User: The target is a B5 domain-containing protein from Bacteroidota: MVEVFKTNVNRREHAHMFLTQMHRIYADYKANFDLEDCDRILRVECISGTVNPSTVINLLKKSGFEGEVLTDDVIIPKYRPDQCQHLSSPFAI

The starting antibody Fv, numbered sequentially along each chain: VH: EVQLVQSGAEVKKPGSSVKVSCKASGGSFDSKAFSWVRQAPGQGLEWMGVIVLVFDYANYAQKFQGRVTITADESTSTAYMELSSLRSEDTAVYYCARNPNLLAPGSPFDYWGQGTLVTVSS VL: NFMLTQPHSVSESPGKTVTISCTRSSGKIGYYSVQWYQQRPGSAPTTVIYDDSKRASGVPDRFSGSIDSSSNSASLTISGLKTEDEADYYCQSYDDRTLNGVFGGGTKLTVL

Reply: All structures and binding effects discussed here are computed rather than measured.

User: Does VH P100I weaken or strengthen binding?

Reply: It weakens predicted binding greatly. VH P100 has no stable target contact, yet the variant cannot be placed reliably on the target. Proline restricts the backbone, so it may hold CDR-H3 in shape.

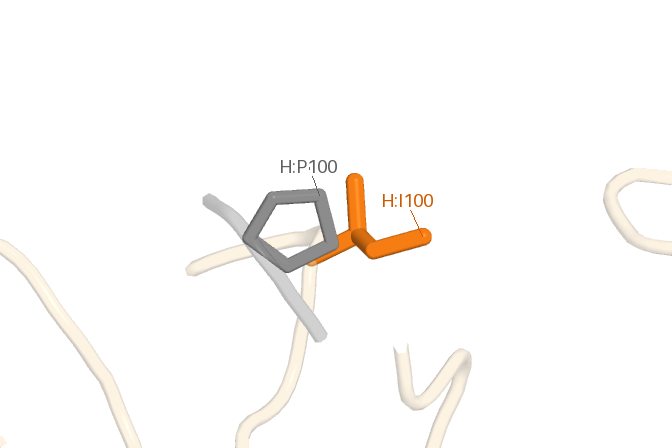
VH P100I, old side chain gray and new orange; target residues, blue in other close-ups, are too distant to appear. Each close-up shows one of several predicted models, with close polar atoms joined by dashes; some don't hold up in repeat predictions, and the text doesn't count them.

User: Would ordering VH L53I+P105I give me a better binder?

Reply: No, a worse one is predicted. In CDR-H3, VH P105 only grazes target H14, whereas isoleucine packs against target E13 and M17 and forms a backbone hydrogen bond to H14. VH 53 makes no stable contact either way, and VH F55 loses target S63. These contacts don't clearly explain the decline.

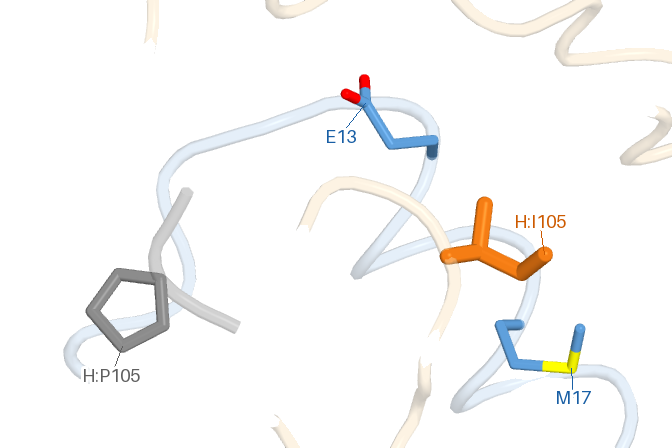
VH P105I with target E13 and M17, the old binder overlaid on the new pose.

User: Does VL D51W+Y94N reduce binding?

Reply: Yes, predicted binding drops sharply, with no reliable pose. VL D51 forms a salt bridge with target R11, which bulky, neutral tryptophan cannot do, and VL Y94 rests against target E13. Losing either could be responsible.

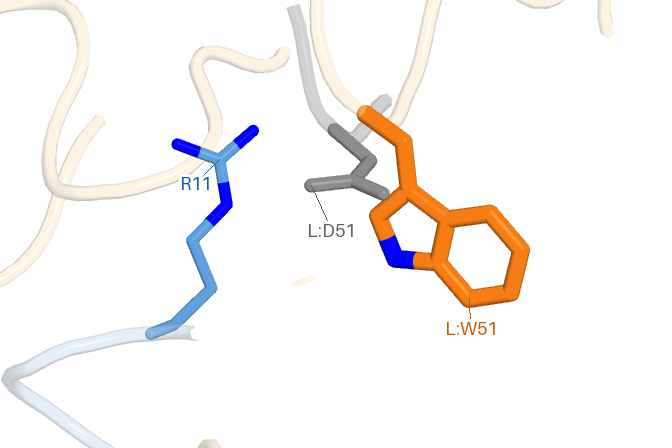
VL D51W with target R11, the variant overlaid on the earlier pose.

User: Does VH L102P+S107G weaken or strengthen binding?

Reply: It strengthens predicted binding and becomes the working design. VH 102 touches target S63 before and after, and VH 107 has no stable contact. The pair may favor a suitable CDR-H3 shape, though neither replacement is tested alone.

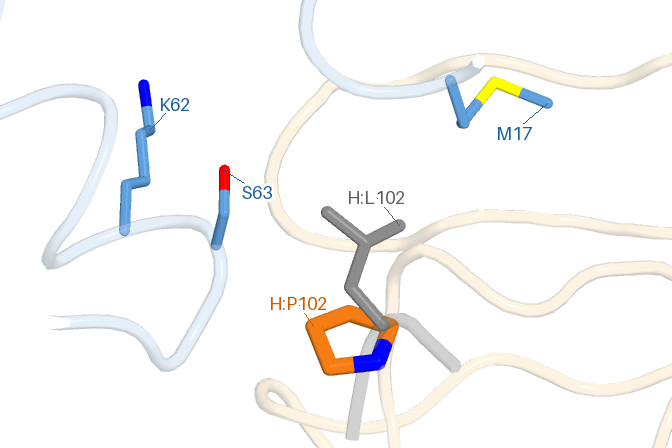
VH L102P with target M17, K62 and S63.

User: Would adding VH D30S give me a better binder?

Reply: Yes, a better one is expected, and it carries forward. Neither residue at this CDR-H1 position holds the target. Elsewhere, VL D52 gains a salt bridge to target R11 and VH V54 loses packing against target K62, so the benefit seems indirect.

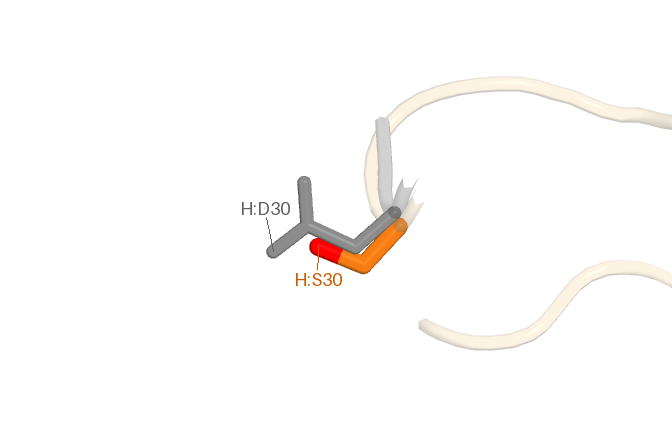
VH D30S, with no target residue near enough to draw.

User: Does VH P108G reduce binding?

Reply: Yes, computed binding falls steeply. VH P108 lies against target I93, and glycine loses that contact. VH N101 and VH D110 also release target F91 and I93, respectively. Glycine's flexibility may loosen CDR-H3.

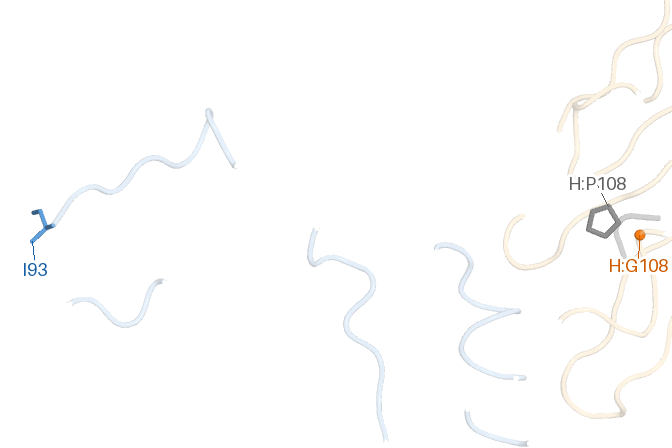
VH P108G with target I93.

User: Does VH D56E+Y57K weaken or strengthen binding?

Reply: It weakens modelled binding greatly, leaving no dependable pose. In CDR-H2, VH D56 just brushes target R24, while VH Y57 covers target M17, Q21 and R24. Lysine removes the ring and could put a positive charge beside that arginine, a plausible but unisolated cause.

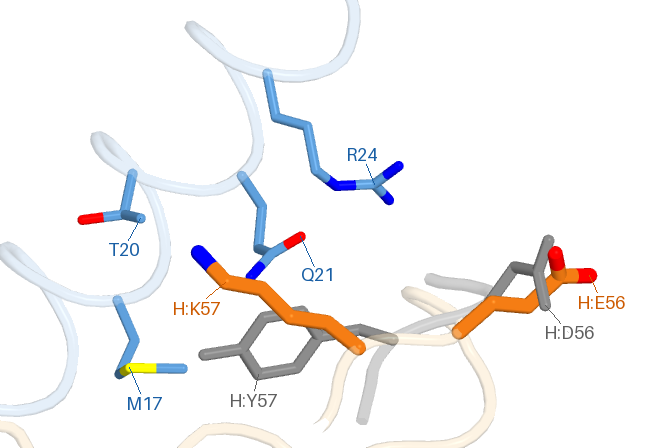
VH D56E+Y57K with target M17, T20, Q21 and R24.

User: Would ordering VH A58T+P105I improve on what I have?

Reply: Yes, it is predicted to bind better and becomes the working design. VH 58 has no stable contact, and VH 105 meets target M17 as either residue. VL Y94 gains M17 as VH Y57 loses it, and VH F55 loses target S63. VH P105I also appears in the poorer pair with VH L53I, so its partner or the intervening replacements probably matter.

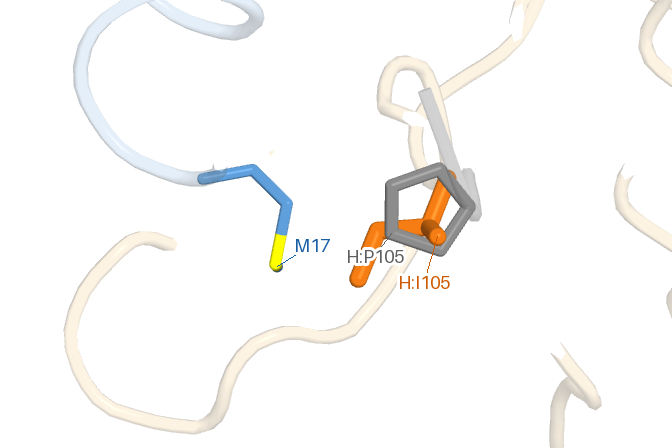
VH P105I with target M17.

User: Does VL S57I+Y94Q reduce binding?

Reply: Yes, it reduces predicted binding. In CDR-L3, VL Y94 packs against target E13, H16 and M17 and hydrogen-bonds to H16, while glutamine only skims E13. VL 57 also loses its backbone hydrogen bond with target I93. Both losses may contribute.

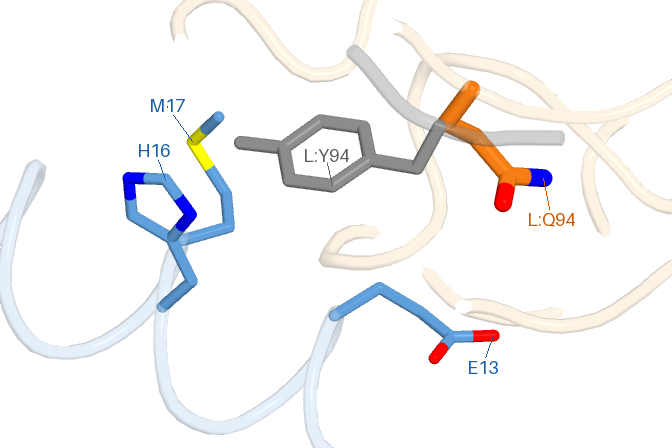
VL Y94Q with target E13, H16 and M17.

User: Does VH V54I+F55W weaken or strengthen binding?

Reply: It weakens computed binding. VH 54 keeps its hold on target K62. Tryptophan retains phenylalanine's contacts with target Q21, R24, I25 and L59, adding F18 and a hydrogen bond to S63. However, CDR-H3 loses packing against target F91 and I93, and VL K54 nears the similarly charged target R11. The added bulk may cost fit elsewhere.

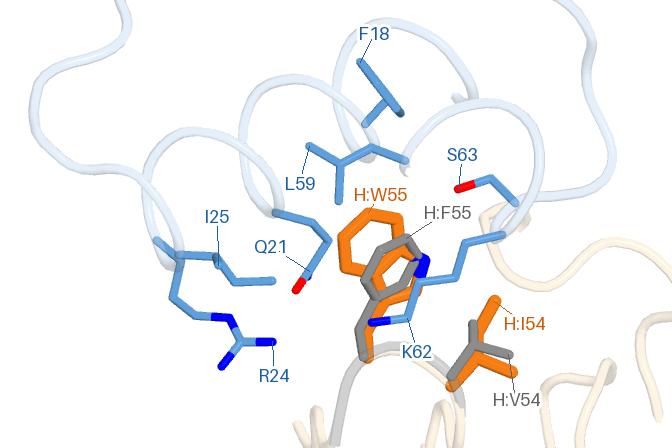
VH V54I+F55W with target F18, Q21, R24, I25, L59, K62 and S63.

User: Would VL A56P give me a better binder?

Reply: No, an equivalent one is predicted, so the working design stays. In CDR-L2, alanine hardly reaches target I93 and proline packs against it, apparently to little effect.

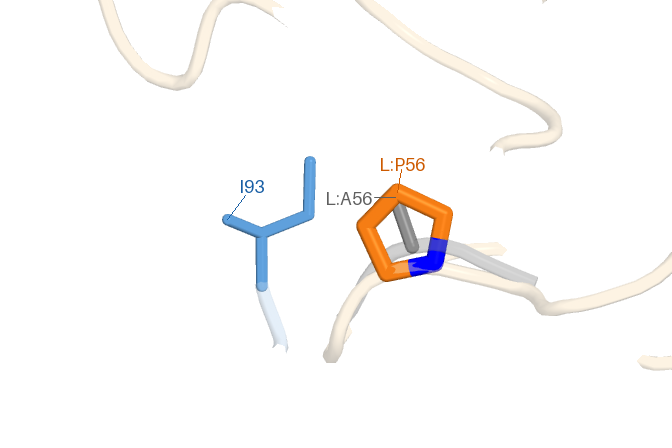
VL A56P with target I93.

User: Does VH L103F+F109L reduce binding?

Reply: Yes, a large reduction is predicted. VH L103 nestles among target H14, M17, F18, S63 and F65, and phenylalanine loses H14. VH 109 loses its faint touch on target I93. The pose shifts, and VH Y57 leaves target Q21 and R24. The largely hydrophobic site may fit leucine better, though either replacement could drive the shift.

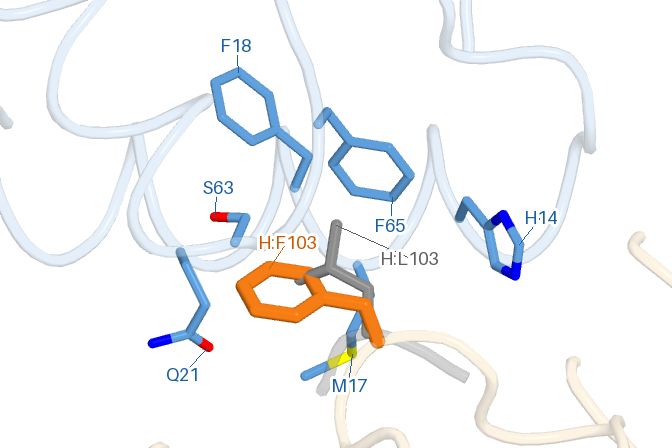
VH L103F with target H14, M17, F18, Q21, S63 and F65.

User: Does VL Y32N weaken or strengthen binding?

Reply: It weakens predicted binding. This CDR-L1 tyrosine lies against target R12 and E13, while asparagine only grazes R11 and E13. VL Y31 and VL S33 lose hydrogen bonds to target R12 and R11, respectively, suggesting that the ring also positions its neighbors.

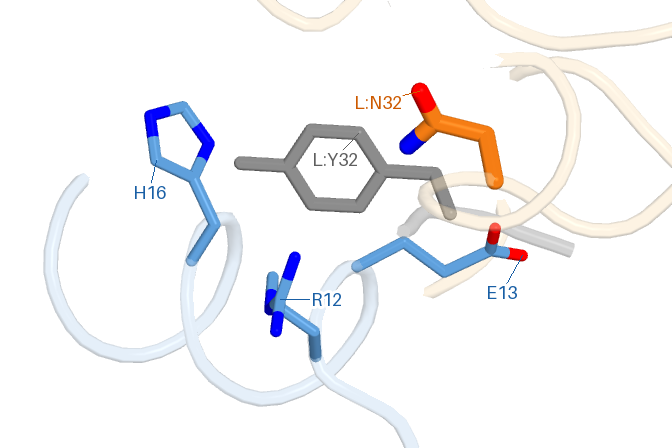
VL Y32N with target R12, E13 and H16.

User: Would ordering VH F55V+A104H get me a better binder?

Reply: No, a much worse one is expected. Valine keeps only target Q21, giving up I25, L59 and the backbone hydrogen bond to R24. Histidine packs against target H14, which alanine scarcely reaches, but VH N101 loses H14 and the pose moves. Lost hydrophobic packing and crowding are both plausible causes.

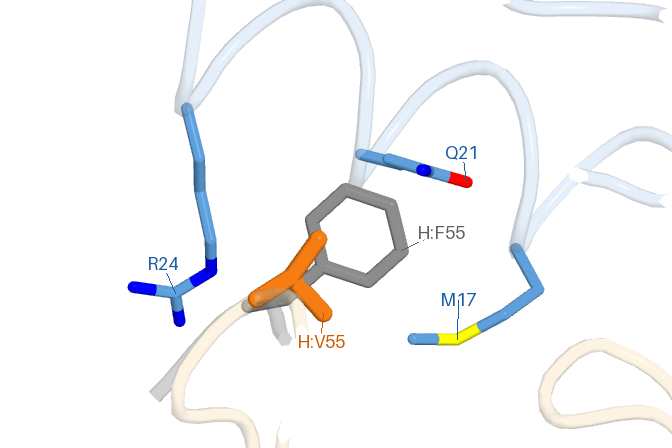
VH F55V with target M17, Q21 and R24, the old binder overlaid on the new pose.

User: Does VH D110T + VL Y94S reduce binding?

Reply: Yes, it greatly reduces modelled binding. VH 110 still meets target I93, but serine at VL 94 loses target H16 and M17 and hardly reaches E13. VH N101 also loses target H14. This again suggests that the tyrosine matters, though it is not replaced alone.

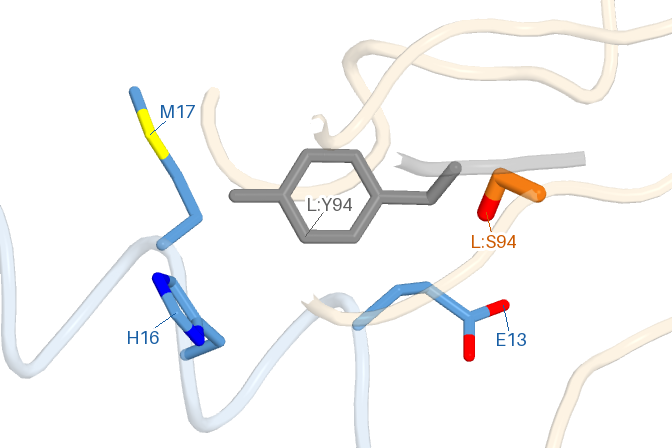
VL Y94S with target E13, H16 and M17.

User: Does VL Y50F weaken or strengthen binding?

Reply: Neither; predicted binding is about steady, and the working design stays. This framework tyrosine packs against target A92 and I93 and hydrogen-bonds to the I93 backbone. Those contacts vanish, as does the bond from VL S57 to target I93, so they seem dispensable.

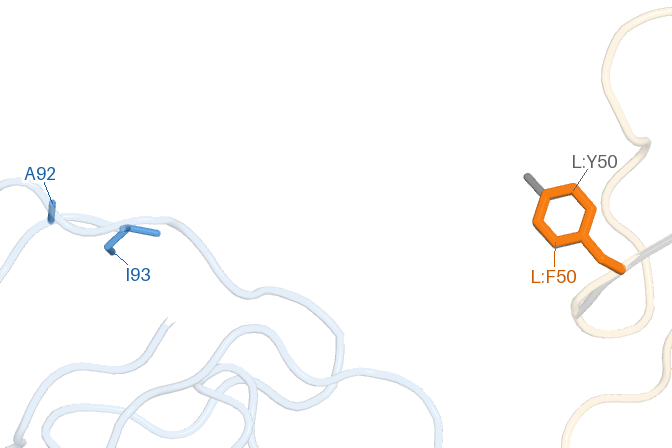
VL Y50F with target A92 and I93.

User: Would VH Y57S + VL Y50R give me a better binder?

Reply: No, a far worse one is predicted. VH 57 trades packing against target Q21 and R24 for a faint touch on Q21, VL 50 loses target A92 and I93, and CDR-H3 sheds contacts too. Since VL Y50F is tolerated, the missing VH ring or the new arginine charge is a likelier cause than the lost VL 50 contacts.

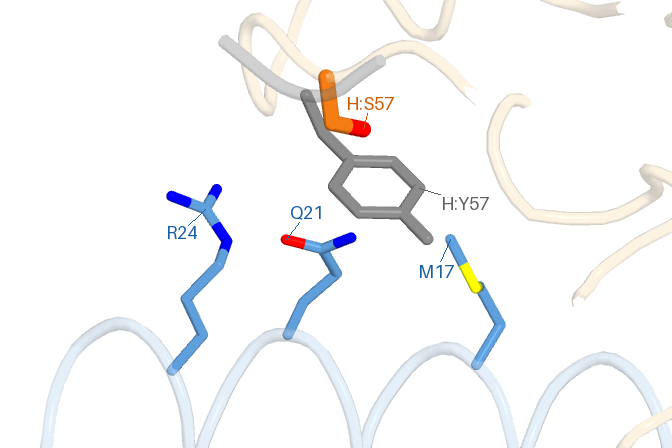
VH Y57S with target M17, Q21 and R24.

User: Which design ranks best overall?

Reply: The one carrying VH D30S+A58T+L102P+P105I+S107G, with VL unchanged, which is predicted to bind far better than the start: VH: EVQLVQSGAEVKKPGSSVKVSCKASGGSFSSKAFSWVRQAPGQGLEWMGVIVLVFDYTNYAQKFQGRVTITADESTSTAYMELSSLRSEDTAVYYCARNPNPLAIGGPFDYWGQGTLVTVSS VL: NFMLTQPHSVSESPGKTVTISCTRSSGKIGYYSVQWYQQRPGSAPTTVIYDDSKRASGVPDRFSGSIDSSSNSASLTISGLKTEDEADYYCQSYDDRTLNGVFGGGTKLTVL

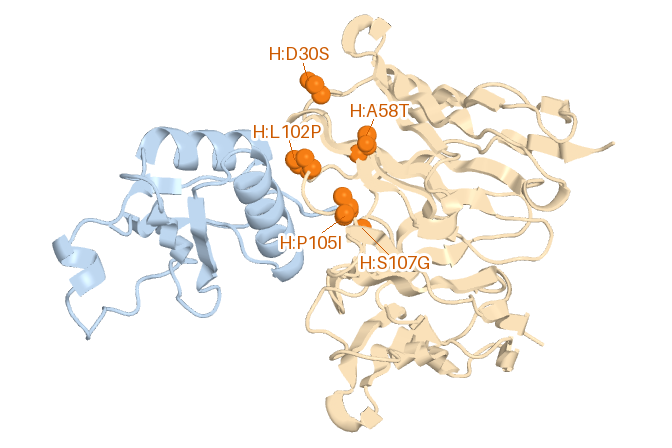
The final complex, target pale blue and binder pale orange, with side chains that differ from the start as orange spheres.

User: What does this target want from a binder?

Reply: The predictions favor aromatic and hydrophobic side chains fitted to its helices: phenylalanine at VH 55 against target Q21, I25 and L59, tyrosine at VH 57 against target Q21 and R24, and leucine at VH 103 among target M17, F18 and F65. They also favor tyrosines at VL 32 and VL 94 along target R12 to M17, asparagine at VH 101 bonding to target H14, and aspartates at VL 51 and VL 52 near target R11. Most of this rests on modelled contacts and paired replacements.

Loop shape appears to matter too, so the predictions favor keeping VH P100, VH P108 and the replacements carried forward. They argue against shrinking the helix-facing rings or enlarging VH 55 and VH 103, and show little reward for extra VL contact with the target's terminal I93.